# Nanobody mutations at the surface of a bacterial hexapeptide repeat protein

The target is a bacterial transferase hexapeptide repeat protein from Bacillota, and the sequence used may represent a single domain.

Target sequence: MCNYDNVILDIAPVTIGNHCMLATHVQIYSAYHPLDPAGREAFIGLGKPVTLGDDVWVGGGSVILPGVTLGNNVIVGANSTVTKSFGDNVIIAGNPARILRENPNKFQK

The site spans a strand, a helical segment and several loops, and presents a mixture of aromatic, aliphatic and polar side chains. The binder is a 122-residue nanobody that meets it with all three complementarity-determining regions (CDRs) and part of its framework.

Starting nanobody sequence: QVQLVESGGGVVQAGGSLRLSCAASGSDPIYIVMAWYRQAPGNVRRLVAAINALDGDTNYEDSVRGRFTISRDNAENTVSLQMNSLKPEDTAIYYCNVLFLNLQRRKLESSWGQGTQVTVSS

A model of the two together, with the target as the first chain:
């Protein structure tokens, strides 16, 4: 489920699992959509897929950068920047995002 | 705001080497791509080499592959270009470029350096 005003820039694949929620103004970049041709050329060559597993909730204003894989049952706090991959069952936040605590697994199907 | 300062340009004989350096500074950006471009007289600015600041993957223009090496010093936010086996056609102004997330605006932005001249004589 995506709310309005989300930005997905997907020159490389962006895969989102089941039962995910993206709050408003979430940005997912698998590549850069640059303002100038020179910047675009550099970034397109370095694009990386983004994968969100099942039951991922991404808080508003958060940014997910190229090459990130989030596992299942992950909460990303609001206004966070996800620069690396995280496994299952975590709550992450910050700029850059770090694990705050485990996310109790309430439902996996 | 990200400011870039290039150094290391100069005049060198064909077959020689130079190392360019670019120091990036600013209020807590998240760097995504750091790159070197060059502009020869009468030509447009073209990518030479880029490095993904998050995972270290690199990309090179075909004409420099195997001769130039881009690298990043994570601790000092410095990107370097080691240029070996230089040829006269490598003569250009070399520009540092960074793509970064501006945390205040939550937006991807880029900055350019002022350029450093590299001249390779026959």
């Amino acid at each position: 489920m995506c709310n309005y005003d989300n930005v997905i820039l997907d020159i490389a694949p962006v895969t989102i699992g089941n039962h995910c929620m993206l709050a408003t103004h979430v940005q997912i970049y698998s590549a850069y959509h640059p303002l100038d041709p020179a910047g675009r050329e550099a970034f397109i060559g370095l694009g990386k897929p983004v994968t969100l597993g099942d039951d991922v909730w991404v808080g508003g204003g958060s940014v997910i950068l190229p090459g990130v894989t989030l596992g299942n049952n992950v909460i990303v706090g609001a206004n966070s920047t996800v620069t690396k991959s995280f496994g299952d069952n975590v709550i992450i936040a910050g700029n850059p995002a770090r694990i705050l605590r485990e996310n109790p697994n309430k439902f996996q199907k | 705001q990200v400011q870039l300062v290039e150094s290391g340009g100069g005049v060198v004989q064909a077959g020689g080497s130079l190392r360019l350096s670019c120091a990036a500074s600013g209020s807590d950006p998240i760097y995504i791509v750091m790159a070197w471009y060059r502009q020869a007289p009468g030509n447009v600015r073209r990518l030479v080499a880029a490095i993904n600041a998050l995972d270290g993957d690199t990309n090179y223009e075909d004409s420099v592959r195997g001769r130039f090496t881009i690298s990043r010093d994570n601790a000092e936010n410095t990107v370097s270009l080691q240029m070996n086996s230089l040829k006269p056609e490598d003569t250009a102004i070399y520009y540092c470029n960074v793509l970064f997330l501006n945390l205040q605006r939550r937006k991807l932005e880029s900055s350019w350096g002022q350029g450093t001249q590299v001249t390779v004589s026959s």

Residues are numbered sequentially along each chain, not by an antibody scheme. All structures and binding outcomes described here are computational estimates, and none has been measured. Each round mutates the current lead, initially the starting nanobody, and is compared with it.

## Binder contacts with target Leu65, Tyr32 and Lys48

Round 1 changes leucine 54 to alanine in CDR2, and the modelled interface deteriorates. In the current lead, binder Leu54 lies against target Leu65. The mutant cannot be placed on the target with confidence, so its contacts are unknown. A methyl group probably lacks the reach to maintain this hydrophobic pairing, and the mutation is discarded.

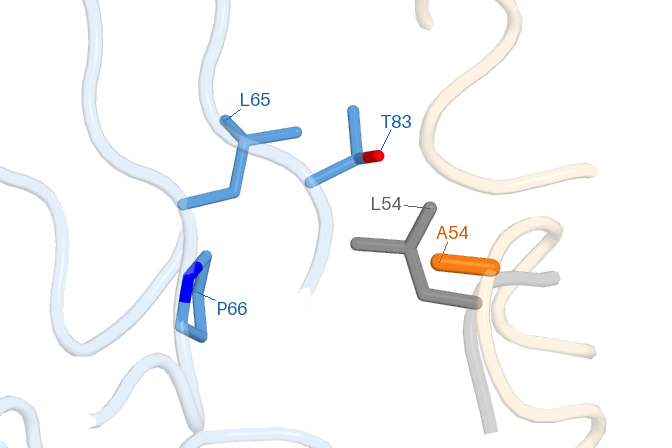
Leucine 54 to alanine is shown with target Leu65, Pro66 and Thr83, with the old side chain in gray, the new one in orange and target residues in blue. Dashes in these pictures mark polar contacts in a single prediction; the text goes by what most predictions agree on, which may be fewer bonds.

Round 2 combines isoleucine 32 to leucine in CDR1 with leucine 99 to glutamate in CDR3. Predicted affinity falls. Binder Ile32 originally touches target Leu65, and binder Leu99 rests on target Tyr32, but the double mutant has no reliable binding geometry. Placing a carboxylate against an aromatic ring is the more drastic change and the likelier cause, although the two effects are not separated. Neither mutation is kept.

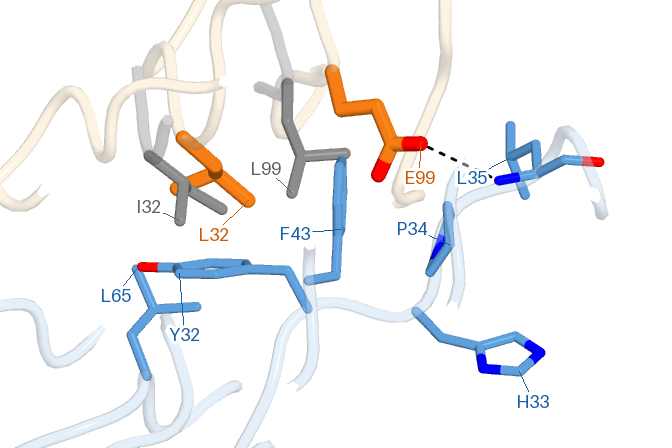
Leucine 99 to glutamate and isoleucine 32 to leucine are drawn with target residues including Tyr32, Phe43 and Leu65.

In round 3, aspartate 55 to asparagine in CDR2 and leucine 108 to valine in CDR3 are together predicted to be harmful. Binder Asp55 forms a salt bridge with target Lys48, while binder Leu108 contacts target Tyr29. Asparagine keeps the shape of aspartate without its charge, and valine is shorter than leucine. Either loss could explain why the model finds no convincing arrangement, and the current lead stands.

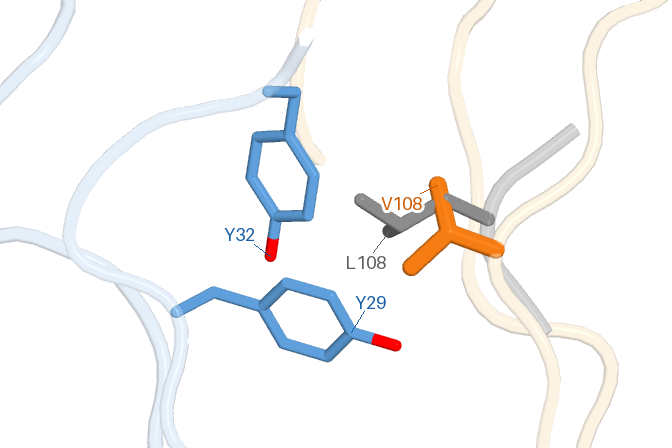
Leucine 108 to valine appears beside target Tyr29 and Tyr32.

Round 4 pairs aspartate 55 to threonine with leucine 99 to glycine, a combination expected to reduce affinity. Threonine cannot supply the negative charge that pairs with target Lys48. Glycine removes the side chain that covers target Tyr32 and may also loosen the start of CDR3. The position of the mutant on the target is uncertain, neither change can be blamed alone, and both are dropped.

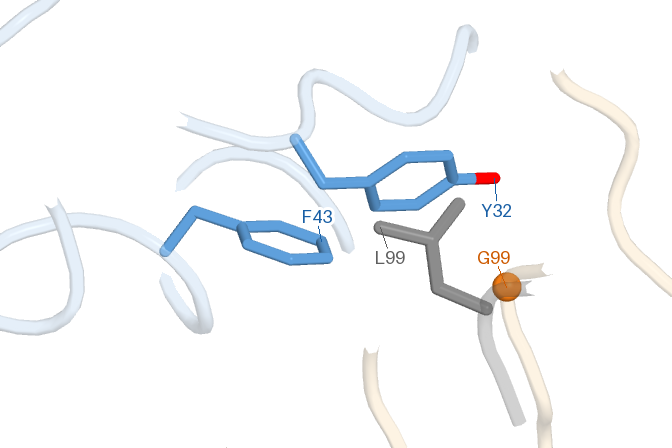
Leucine 99 to glycine is shown with target Tyr32 and Phe43.

## The polar patch around target Thr81 and the neighbouring loops

Round 5 introduces asparagine 52 to leucine in CDR2 and arginine 106 to asparagine in CDR3. The modelled interface deteriorates. Binder Asn52 only grazes target Leu46 and Lys48, whereas binder Arg106 is extensively engaged. Its backbone hydrogen-bonds to target Gln27, and its side chain bonds to the backbones of target Gly61 and Ser80 and to Thr81 and Asn95, while lying against Asn79.

Asparagine is probably too short to span this network, and leucine may fit poorly at position 52. No dependable model of the complex is available to distinguish these explanations, and the pair is set aside.

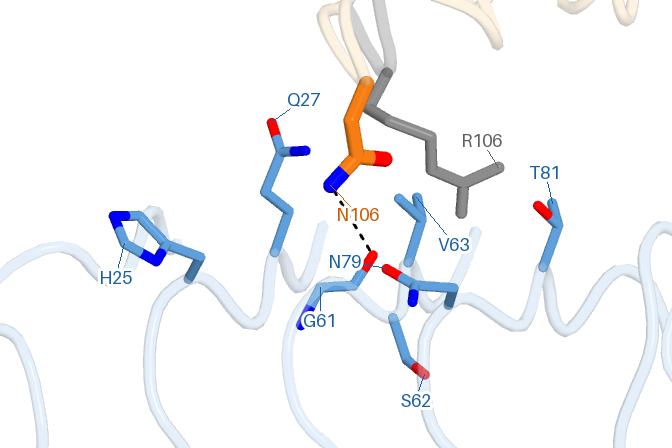
Arginine 106 to asparagine is drawn with target residues including Gln27, Gly61, Asn79 and Thr81.

With isoleucine 30 to arginine in CDR1 and leucine 54 to isoleucine, round 6 sees predicted affinity fall. In the current lead, binder Ile30 contacts target Thr81 and binder Leu54 contacts target Leu65. Arginine brings a long, charged group to a compact contact, while isoleucine moves the branch point at position 54 closer to the backbone. Either might disturb the fit. The mutant is not docked with confidence and is not retained.

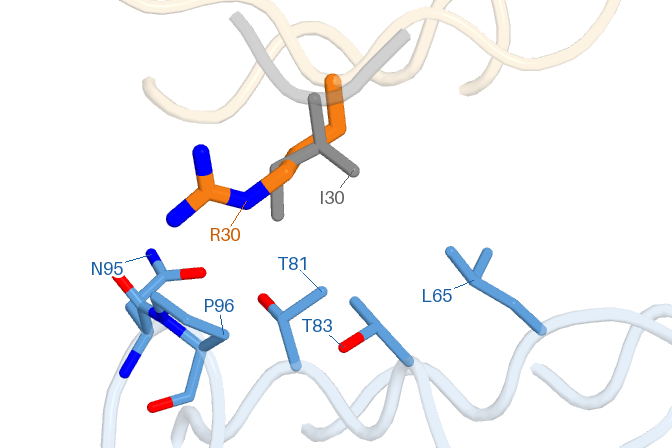
Isoleucine 30 to arginine is shown near target Leu65, Thr81, Thr83, Asn95 and Pro96.

Round 7 tests isoleucine 30 to valine together with leucine 103 to phenylalanine in CDR3, and the pair is predicted to be harmful. Valine trims the binder side chain that meets target Thr81, and phenylalanine enlarges the one that meets target Asn95. Lost packing at the first position or crowding at the second is plausible, but the predicted complex is too uncertain to show either. The current lead is unchanged.

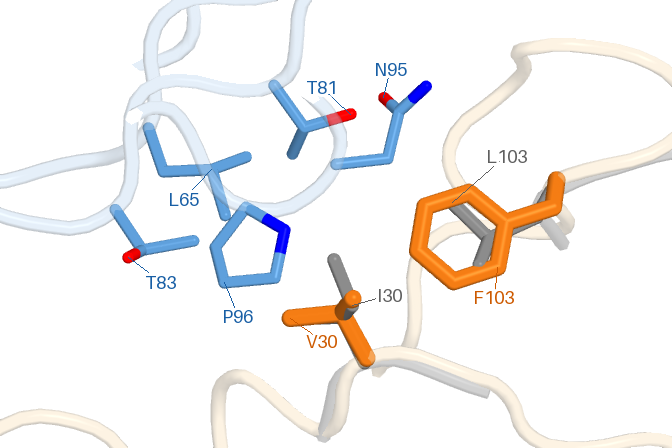
Isoleucine 30 to valine and leucine 103 to phenylalanine appear with target residues including Thr81, Asn95 and Pro96.

Round 8 makes the single mutation arginine 106 to isoleucine, which is expected to reduce affinity. Isoleucine has no side-chain donors to offer target Gly61, Ser80, Thr81 or Asn95, and no credible binding mode emerges. This round isolates position 106 and suggests that the polar patch needs a long hydrogen-bond donor. Arginine stays.

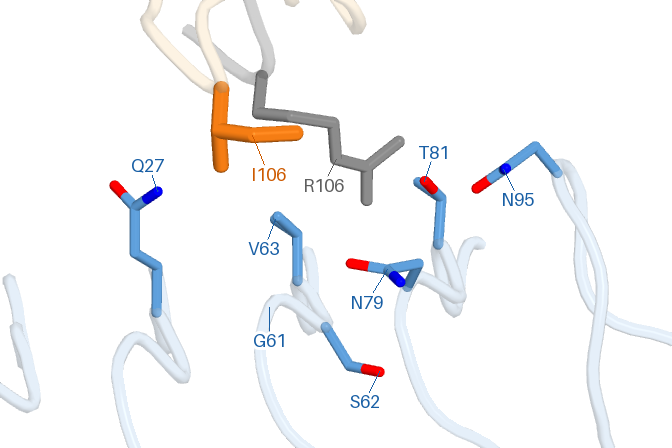
Arginine 106 to isoleucine is drawn with target residues including Gln27, Gly61, Asn79, Thr81 and Asn95.

In round 9, threonine 58 to phenylalanine in CDR2 accompanies arginine 106 to asparagine, and the modelled interface deteriorates. Binder Thr58 has no persistent contact with the target, so the loss of the Arg106 network is the simpler explanation. An effect of phenylalanine on the shape of CDR2 cannot be excluded, since the mutant's placement is unresolved. Neither change is adopted.

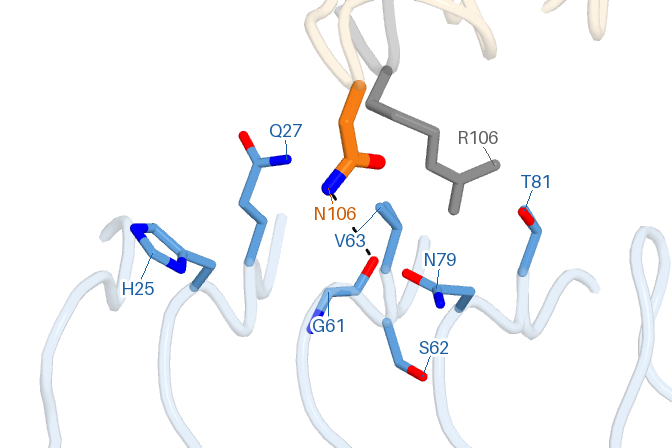
Arginine 106 to asparagine is shown with target residues including Gln27, Gly61, Val63 and Thr81.

## Side chains facing target Tyr29, Lys48 and Thr81

Round 10 changes leucine 108 to methionine and is predicted to be harmless, with no clear gain. Binder Met108 lies against target Tyr29 just as leucine does. The ring appears to accept either of these similarly sized nonpolar side chains. The current lead keeps leucine.

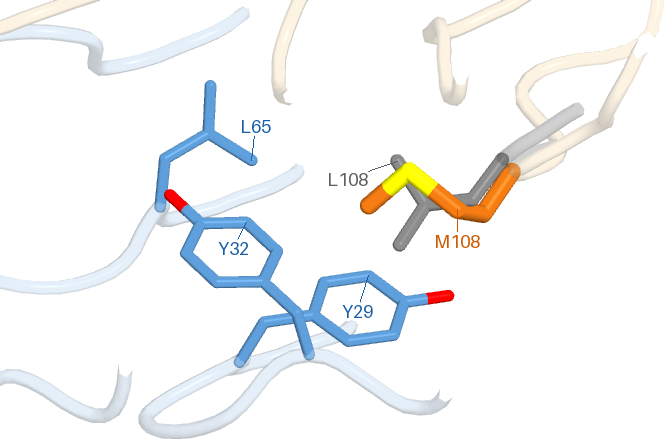
Leucine 108 to methionine appears with target Tyr29, Tyr32 and Leu65.

Predicted affinity falls in round 11, which changes aspartate 55 to arginine. The mutation replaces the salt-bridge partner of target Lys48 with a larger residue of the same charge as the lysine, and the model no longer settles on a trustworthy complex. Together with the asparagine and threonine variants, this suggests a preference for negative charge, although only arginine is tested alone. Aspartate is retained.

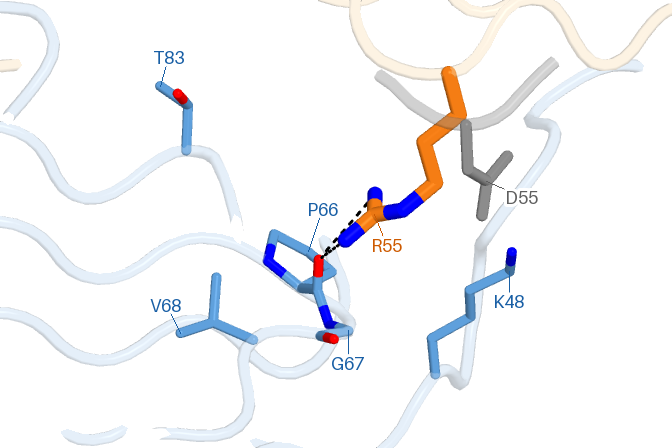
Aspartate 55 to arginine is drawn with target residues including Lys48, Pro66 and Thr83.

Round 12 joins isoleucine 30 to tyrosine with arginine 106 to glutamine, which together are expected to reduce affinity. Tyrosine adds a large ring where binder Ile30 meets target Thr81. Glutamine can donate hydrogen bonds but lacks the reach and charge of arginine, so it may not sustain the polar network. The mutant's contacts cannot be assigned reliably, and both changes are rejected.

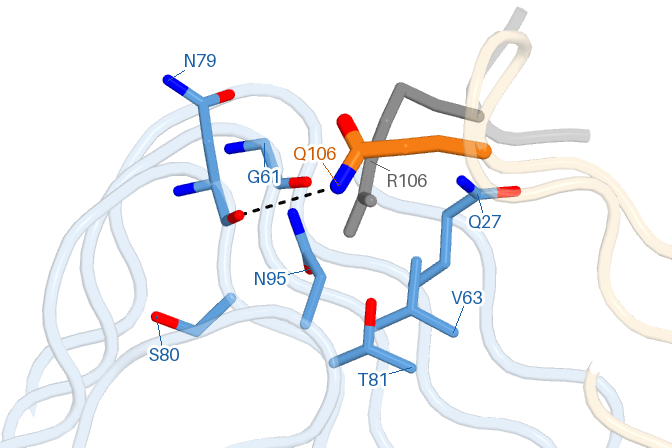
Arginine 106 to glutamine is shown with target residues including Gly61, Ser80, Thr81 and Asn95.

## CDR3 and CDR1 along target Val63, Asn95 and the tyrosines

Round 13 changes leucine 101 to methionine and leucine 103 to threonine, both in CDR3. The modelled interface improves. Binder Leu101 touches target Val63 and Thr81, whereas Met101 touches only Val63. Binder Thr103 preserves the contact with target Asn95. Elsewhere, binder Ile30 gains a contact with target Pro96, and binder Ser110 gains one with target Leu35.

The mutated residues acquire no new partners, so the benefit may come from a small resettling of the loops. A flexible methionine could permit this, as could a smaller, more polar residue beside target Asn95. The pair shares the credit, and this design becomes the current lead.

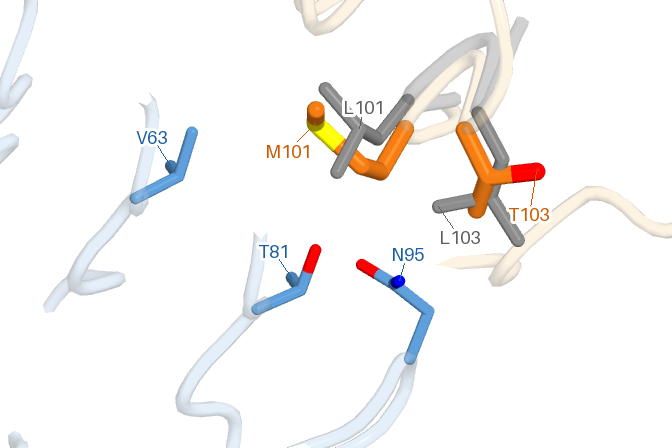
Leucine 101 to methionine and leucine 103 to threonine appear with target Val63, Thr81 and Asn95.

Round 14 combines isoleucine 32 to leucine with leucine 108 to methionine, and predicted affinity rises. In the current lead, binder Ile32 contacts target Tyr32 and Leu65, and leucine keeps both contacts. Binder Met108 remains on target Tyr29 and also reaches target Tyr32, suggesting fuller nonpolar coverage of the two rings.

Methionine alone makes no clear difference in round 10, but in another background, so neither mutation can be singled out. The outcome does strengthen the suspicion that glutamate is responsible in round 2. Both mutations are carried forward.

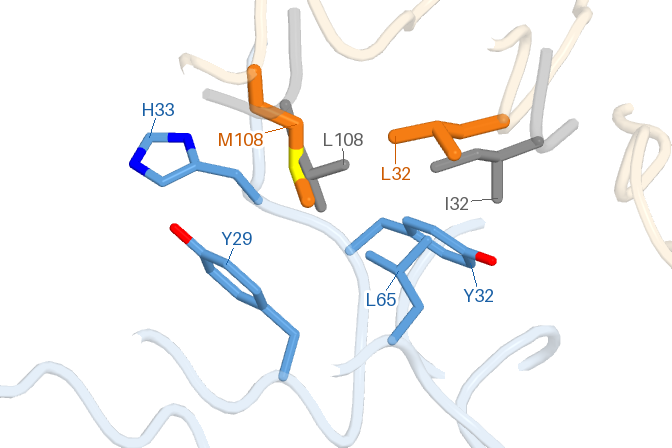
Leucine 108 to methionine and isoleucine 32 to leucine are drawn with target Tyr29, Tyr32, His33 and Leu65.

## The helical segment at target Phe43 and Leu46

Round 15, asparagine 52 to alanine, is predicted to be helpful. Binder Asn52 makes only a marginal contact with target Tyr32 in the current lead, whereas Ala52 sits against target Leu46. New contacts also form between binder Ala35 and target Phe43, binder Leu54 and target Leu65, and binder Asp55 and target Lys48.

Removing a poorly engaged amide plausibly lets CDR2 seat more closely on a hydrophobic surface. Small size may matter as well, although the leucine of round 5 is confounded by the loss of Arg106. The alanine mutant becomes the current lead.

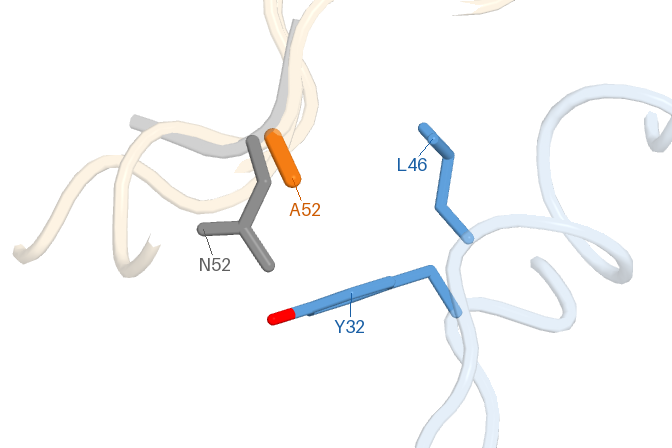
Asparagine 52 to alanine is shown with target Tyr32 and Leu46.

Round 16 pairs threonine 58 to alanine with asparagine 97 to histidine at the base of CDR3, and predicted affinity is essentially unchanged. Both before and after mutation, binder position 58 only brushes target Leu46, and position 97 only brushes target Phe43. These peripheral positions seem to contribute little, and the mutations are not kept.

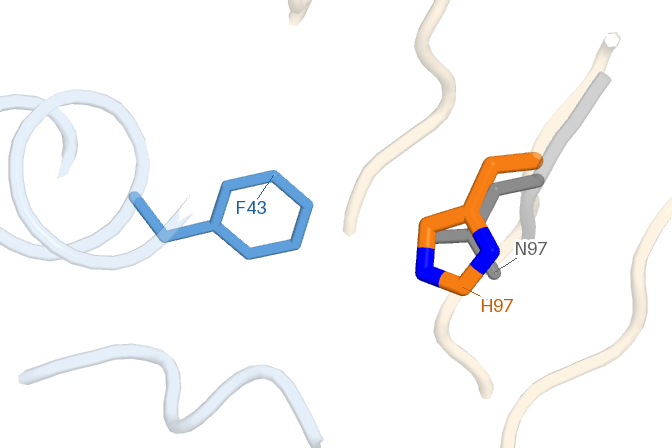
Asparagine 97 to histidine appears beside target Phe43.

## The resulting interface

The best design is that of round 15, which differs from the starting nanobody by Leu32, Ala52, Met101, Thr103 and Met108. Its modelled interface is greatly improved over the start, although the prediction is only moderately confident.

Final nanobody sequence: QVQLVESGGGVVQAGGSLRLSCAASGSDPIYLVMAWYRQAPGNVRRLVAAIAALDGDTNYEDSVRGRFTISRDNAENTVSLQMNSLKPEDTAIYYCNVLFMNTQRRKMESSWGQGTQVTVSS

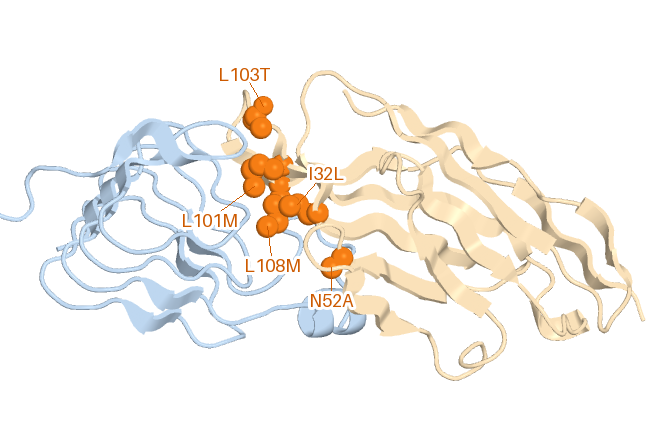
The whole final complex is shown with the target in pale blue, the binder in pale orange and the side chains that differ from the start as orange spheres.

The predictions favor a nonpolar center flanked by polar anchors. Binder Leu32, Val33, Leu99 and Met108 cover the target's Tyr29, Tyr32, Phe43 and Leu46, while binder Leu54 meets target Leu65 and Thr83. Alanine suits binder position 52 beside target Leu46, and binder Ile30 fits against target Thr81, Thr83, Asn95 and Pro96. Met101 and Thr103 are favored as a pair, though only the threonine retains a clear target contact in the final model.

On one flank, target Lys48 pairs with binder Asp55 and Asp57, and negative charge appears to be preferred at position 55. On the other, the predictions favor arginine at binder position 106, which retains hydrogen bonds to target Gln27 and Gly61 and lies against Asn79.

The clearest changes to avoid, each predicted to be harmful on its own, are alanine at binder position 54, arginine at 55 and isoleucine at 106. Paired mutations give weaker evidence against replacing Ile30, neutralizing Asp55, placing glutamate or glycine at 99, enlarging 103, or shortening 106 or 108.